The target is a DUF3224 domain-containing protein: MTLEGMFSITDWQETTEKTFEQGSKLNTAKVSQHYSGELTGTSEVFYHMHYSAAGDATFSGFEYINGVIDNQACRLVISHTGTFQQGVASSHFTIIECDTIKALEGQTGYFTSAEGGKADYVIGE

The starting design is a 66-residue minibinder: QLNFSPNASPMELEMQMSNSMRELVLALKKKAAGDEEANEIIAKYSDDERREGQRLADLVLRAERQ

Backbone model:
């Protein structure tokens, strides 16, 4: 099963937790998102981020999605590992929990940021 | 119109941009770091685009230093 669509960012709360003399830093972010396409709904994601001095980053975190797939309500927990490089964010992720569609648990996916605060996602093979 | 909080992070700022403005902003950041190859990219843009791109690049660089 492959699910495709987009999400858009609806809120972004980010905090610098630690700075280093060479200019790198560790941040945390809470990001709210709206999903469209084959998964619809809303989410919050909690990222831990390392910014290099040049402004590129790596991040990891967990996302909770309150959504609908094929007219069936679902609540997903997703584990992300990603990068922000040259203005583009991307992540490879794994669905850790789904309360209704158990076949989704363990499925992987990815997103790539587009423009205007949006990203393309793919879930599944 | 893009509205940014005064504390917006580099990722938040750059992800909100159009593809063309992101390309220009990234090139302006490279030029500020001494990368002369960035000039070929910057030359593709109008004076108005370069002015707005420079404003956004300055915001991103400031956010990176926070």
């Amino acid at each position: 099963m492959t699910l495709e669509g987009m999400f858009s960012i609806t809120d972004w709360q980010e905090t610098t937790e630690k700075t280093f003399e060479q200019g790198s830093k560790l941040n945390t972010a809470k990001v709210s998102q709206h999903y469209s396409g084959e998964l619809t709904g809303t989410s919050e994601v909690f990222y831990h981020m390392h910014y290099s001095a040049a402004g590129d980053a790596t991040f990891s975190g967990f996302e909770y999605i309150n959504g609908v797939i094929d007219n069936q309500a679902c609540r997903l927990v997703i584990s992300h590992t990603g990068t922000f490089q040259q203005g583009v964010a991307s992540s490879h992720f794994t669905i850790i929990e789904c309360d209704t569609i158990k076949a989704l648990e363990g499925q992987t996916g990815y997103f790539t940021s587009a423009e205007g605060g949006k990203a393309d996602y793919v879930i599944g093979e | 119109q893009l509205n940014f909080s005064p504390n917006a992070s580099p990722m938040e700022l750059e992800m909100q941009m159009s593809n063309s403005m992101r390309e220009l902003v990234l090139a302006l950041k490279k030029k500020a770091a001494g990368d002369e190859e960035a000039n070929e990219i910057i030359a593709k843009y109008s004076d108005d685009e370069r002015r707005e791109g420079q404003r956004l690049a300055d915001l991103v660089l400031r956010a990176e230093r926070q």

The site spans several of the target's strands, which carry the hydrophobic side chains of Ile9, Trp12, Met49, Tyr51 and Phe84, and its loops around Gly87 and Gly117. The binder meets it mainly with helix 1 and the start of helix 2. All structures and binding effects described here are computed, and none has been measured. Each mutant is built on the working design, meaning the best so far, and compared with it.

The first mutant combines S9A and M11R. The binder's Ser9, just before helix 1, hydrogen-bonds to target Glu14, while its Met11 nestles among target Trp12, Met49, Tyr51, Phe59 and Phe84. The pair is predicted to destabilize the complex severely. No reliable bound structure emerges, plausibly because arginine brings a charge into a greasy pocket.

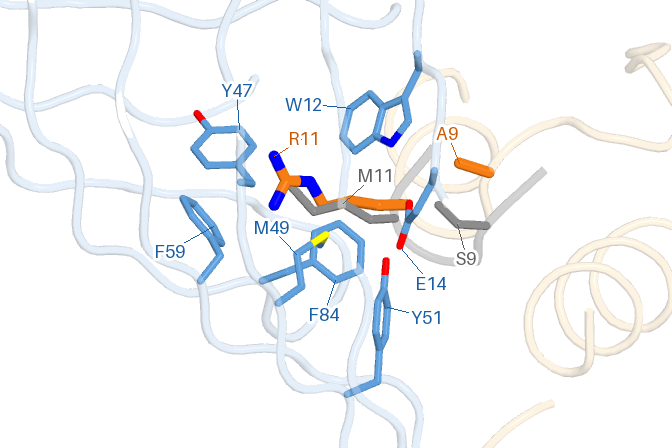
S9A and M11R, with old side chains in gray, new ones in orange, and target residues including Trp12, Glu14 and Tyr51 in blue. Dashes in these pictures mark polar contacts in a single prediction; only those that persist from model to model count as bonds in the text.

S18R and Q66Y alter two binder loop residues: Ser18 grazes target Glu115, and Gln66 brushes target Thr16, Thr19 and Lys25. Predicted affinity falls sharply. The binder cannot be placed with confidence, a result those faint original contacts do not explain.

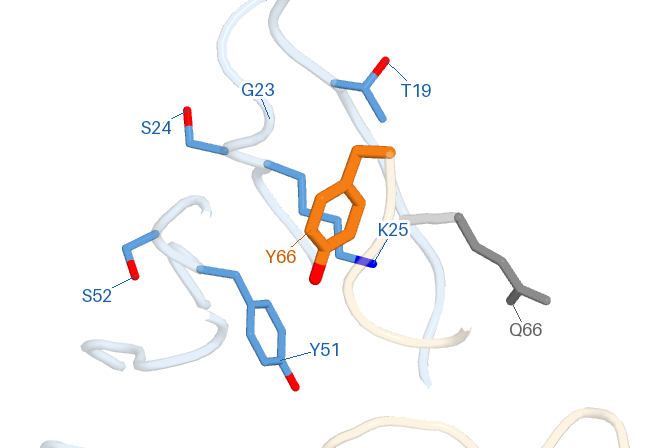
Q66Y, overlaid on the earlier design's pose, near target Thr19, Lys25 and Tyr51.

Next come P10I and E12D in helix 1, where Pro10 rests on target Tyr51 and Glu12 on target Trp12. The changes are predicted to be tolerated, with no real gain, and are not kept. Both replacements keep the same partners, which may be why, although binder Ser9 adds a hydrogen bond to target Trp12.

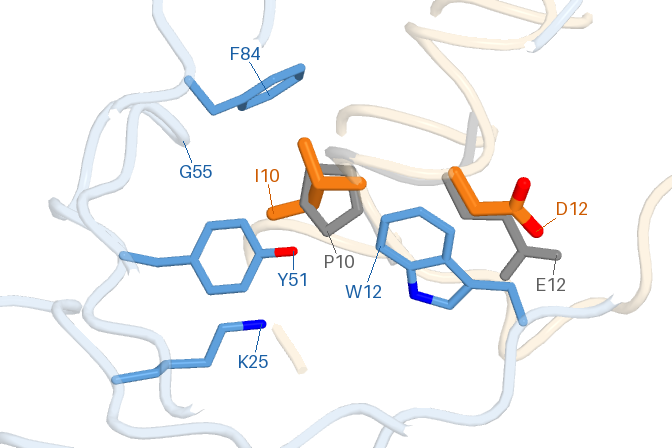
P10I and E12D beside target Tyr51 and Trp12.

M11Y and M15Y replace the binder's pocket-filling Met11 and its Met15, which lies against target Ile9, Trp12 and Ala89. The result is a large predicted loss, with no dependable binding arrangement. A rigid ring may not fit where flexible Met11 does, though either change could be responsible.

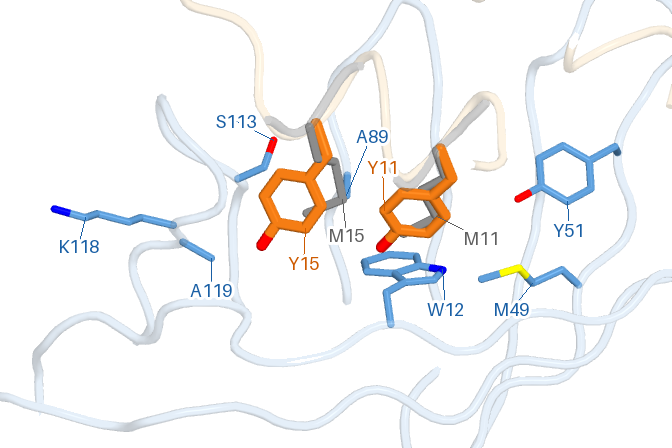
M11Y and M15Y among target Trp12, Met49, Tyr51 and Ala89.

E12Q and M15W change two binder residues that touch target Trp12; Met15 also has a backbone hydrogen bond to target Gly117. The modelled interaction gets much stronger, and this becomes the working design. Both positions retain their contacts, while Trp15 also packs against target Phe7, Phe111, Ser113 and Gly117 and hydrogen-bonds to the backbone of target Lys118. Its broad indole ring probably fills space that methionine leaves empty, though Gln12 may contribute.

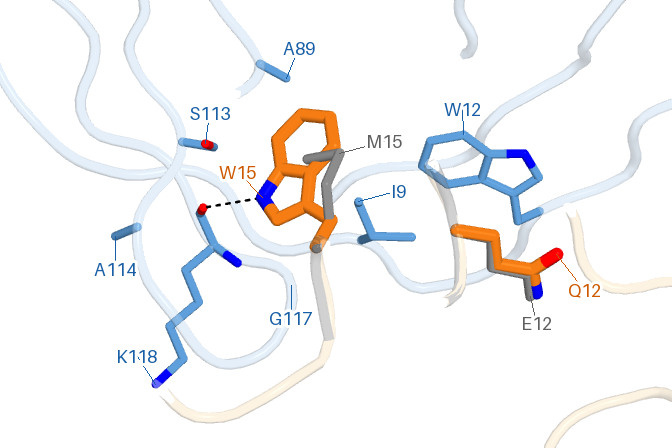
E12Q and M15W with target Ile9, Trp12, Ser113 and Lys118.

W15Y and N19D swap that tryptophan and helix 2's Asn19, whose backbone hydrogen-bonds to target Glu115. Predicted affinity drops steeply. Tyr15 misses target Phe7, Phe111 and the Lys118 hydrogen bond, suggesting that a single ring is too small. Asp19 also brings a negative charge near target Glu115, at an unknown cost.

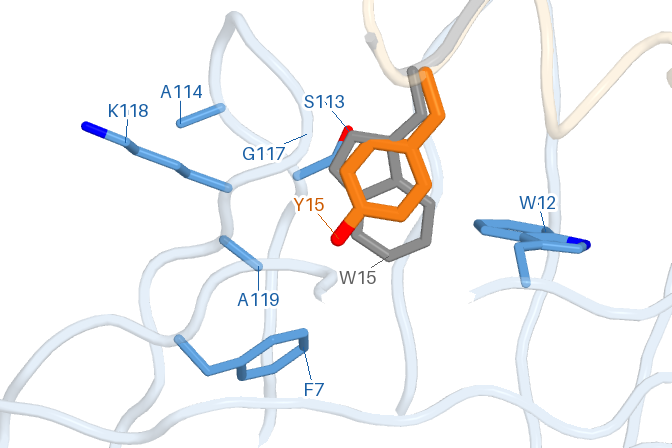
W15Y amid target Phe7, Trp12 and Lys118.

P10Y and R22Y replace the proline on target Tyr51 and the helix 2 arginine lying over target Gly87. Together they are predicted to be very damaging. The binder's placement becomes uncertain, so crowding by the new rings is only a guess.

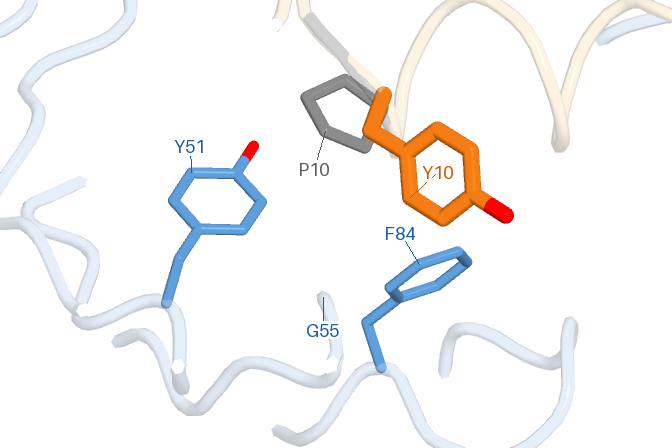
P10Y near target Tyr51, Gly55 and Phe84.

W15F and Q66A change the tryptophan that reaches target Phe7 and Phe111, and the binder's loosely engaged last residue. The predicted loss is large. Phe15 reaches neither ring and cannot hydrogen-bond to target Lys118, which probably outweighs the contacts gained elsewhere with target Ala114 and Gly117. Ala66 just skims target Lys25.

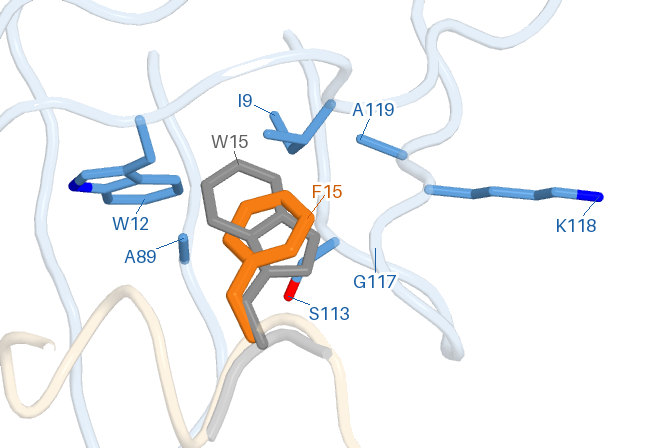
W15F with target Ile9, Trp12 and Lys118.

S9R and P10V act where helix 1 begins. Ser9 now hydrogen-bonds to target Glu14 and Tyr51, and Pro10 leans on the latter. The modelled interaction gets much weaker. Arg9 trades those bonds for one to target Thr16, Val10 adds target Gly55, and binder Leu26 and Glu64 lose their packing. Despite new backbone hydrogen bonds, the extra bulk may shift the binder unfavorably.

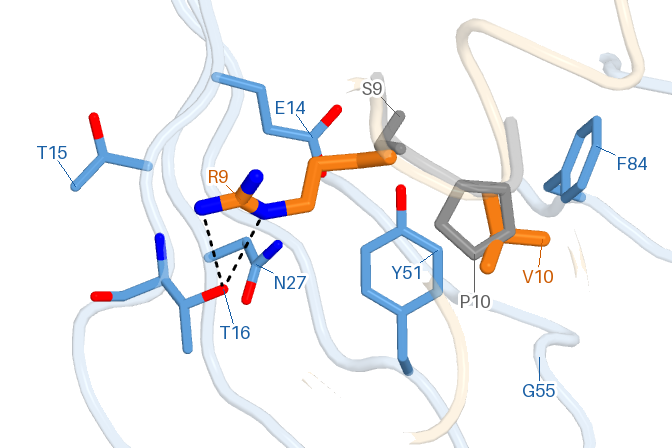
S9R and P10V near target Glu14, Thr16 and Tyr51.

S9Y and Q12F replace the same serine and the glutamine on target Trp12. Predicted affinity falls. Phe12 gains contact with target Ile9, but Tyr9 sits against target Glu14 without serine's hydrogen bonds. A large side chain may be awkward in this binder loop.

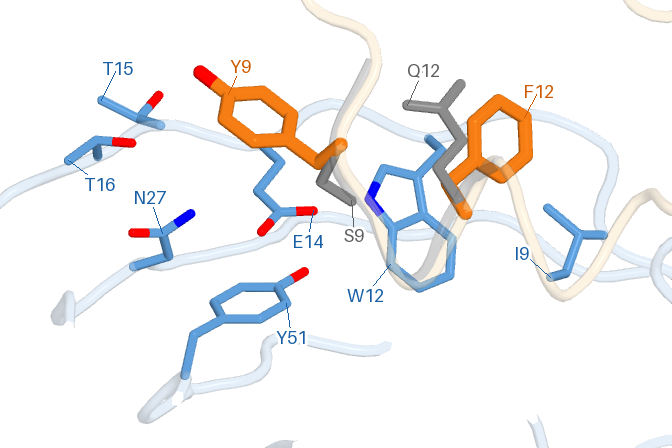
S9Y and Q12F beside target Ile9, Trp12 and Glu14.

Q12K and W15F alter the glutamine and tryptophan that both press on target Trp12. They are predicted to destabilize the complex greatly. Lys12 hydrogen-bonds to that residue's backbone, but this apparently cannot make up for Phe15 giving up target Phe7, Phe111 and the Lys118 hydrogen bond.

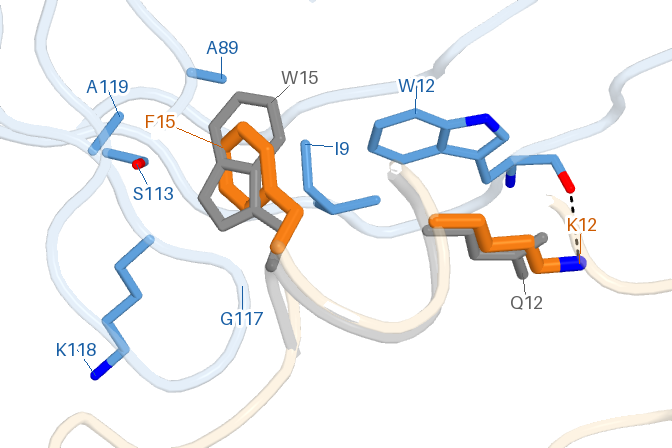
Q12K and W15F with target Trp12, Ala89 and Lys118.

W15F and N19D revisit the binder's Trp15, in its pocket by target Phe7, and its Asn19, against target Glu115. A large predicted loss follows. Asp19 loses the backbone hydrogen bond and faces a like charge, while Phe15 again falls short of the indole's contacts, the likeliest common cause across these phenylalanine mutants.

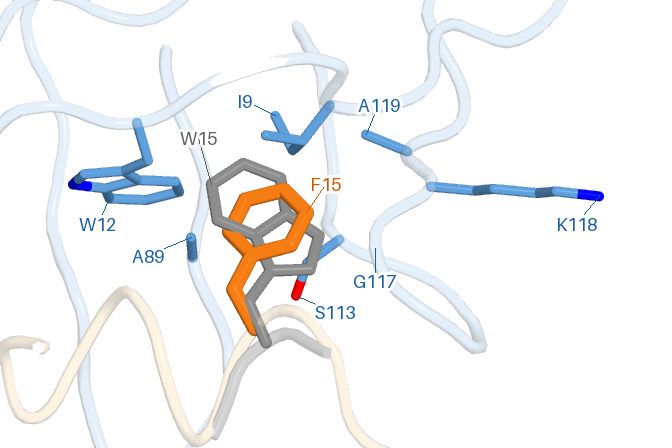
W15F among target Trp12, Ser113 and Gly117.

E14Y and N19D change the binder's own Glu14, which touches target Phe84 from helix 1, and the asparagine beside target Glu115. Predicted affinity rises, and both changes join the working design. Tyr14 covers target Phe84 and Gly87, a surface that probably suits a ring better than a charge. Asp19 keeps its backbone hydrogen bond but sits near a like charge, so it may simply be a passenger.

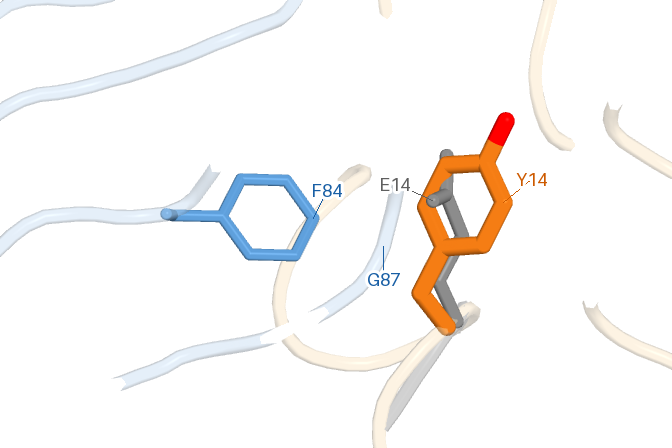
E14Y beside target Phe84 and Gly87.

P10Y and R22I replace the proline on target Tyr51 and the arginine now spanning target Gly87 and Val88. The modelled interaction weakens greatly. Tyr10 adds target Gly55, which binder Glu64 loses, and Ile22 no longer reaches target Val88. Binder Met17 also loses its backbone hydrogen bond to target Gly116, suggesting that the disturbance spreads along the interface.

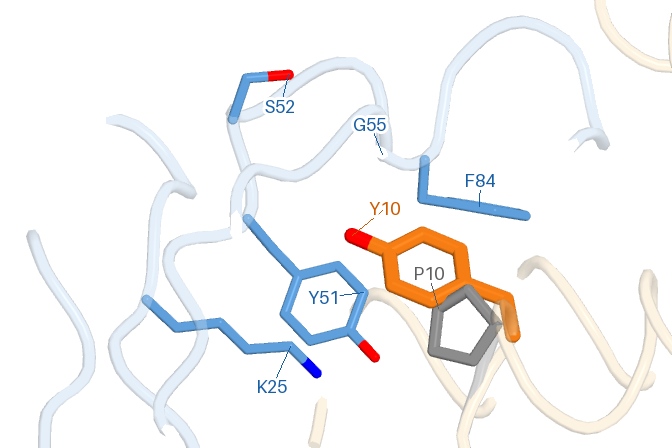
P10Y with target Lys25, Tyr51 and Gly55.

S9G and L13I change the serine bonded to target Glu14 and Tyr51, and a helix 1 leucine with no lasting target contact. The pair is predicted to be advantageous and is carried forward. Gly9 hardly meets the target and Ile13 makes no consistent contact, but binder Asn7 now hydrogen-bonds to the backbone of target Glu14, and binder Met11's backbone to target Tyr51. Glycine may let the loop settle into a better fit.

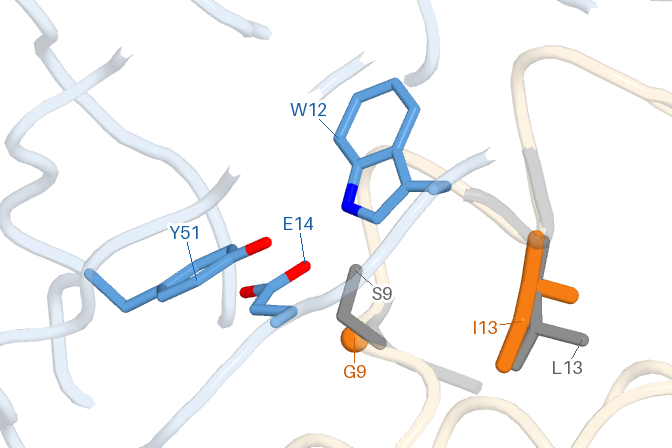
S9G and L13I with target Trp12, Glu14 and Tyr51.

Y14F and E64M alter the tyrosine on target Phe84 and Gly87, and a helix 4 glutamate on target Gly55. Predicted affinity is essentially unchanged, so the working design stays. Phe14 keeps the same contacts, hinting that the hydroxyl is dispensable. Met64 adds target Lys25, Tyr51 and Ala53, with no evident net benefit.

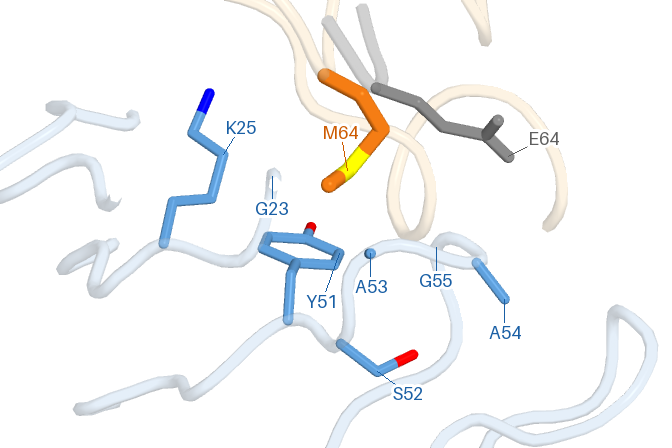
E64M near target Lys25, Tyr51, Ala53 and Gly55.

The best design overall carries S9G, E12Q, L13I, E14Y, M15W and N19D. It has a confidently modelled interface and shows a large predicted gain over the start.

Its sequence is: QLNFSPNAGPMQIYWQMSDSMRELVLALKKKAAGDEEANEIIAKYSDDERREGQRLADLVLRAERQ

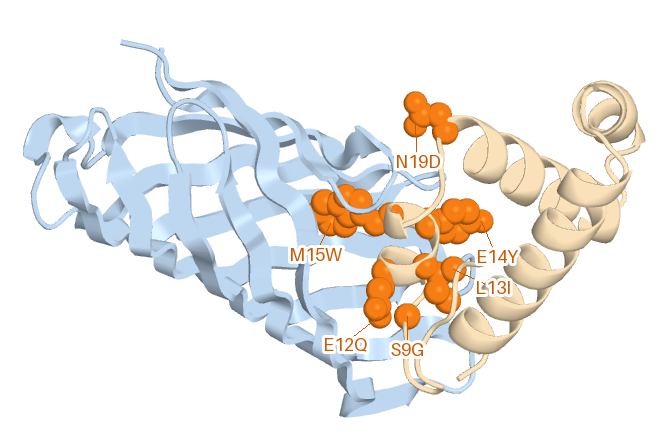
The whole final complex, with the target in pale blue, the binder in pale orange, and side chains that differ from the start as orange spheres.

Against this target, the predictions favor a binder anchored by hydrophobic side chains on helix 1. The clearest preference is tryptophan at position 15, reaching target Phe7 and Phe111 while hydrogen-bonding to the backbone of target Lys118. Alongside it, they favor methionine at 11, an aromatic ring at 14 over target Phe84, and glycine at 9. Binder Arg22 and the backbone hydrogen bonds to target Gly116 and Gly117 look worth preserving, while binder positions 12 and 64 appear more forgiving.

Because the changes come in pairs, each single-residue preference is an inference. With that caution, the predictions argue against a smaller ring in place of binder Trp15, bulky residues at 9, arginine or tyrosine at 11, tyrosine at 10 combined with the loss of Arg22, and S18R paired with Q66Y.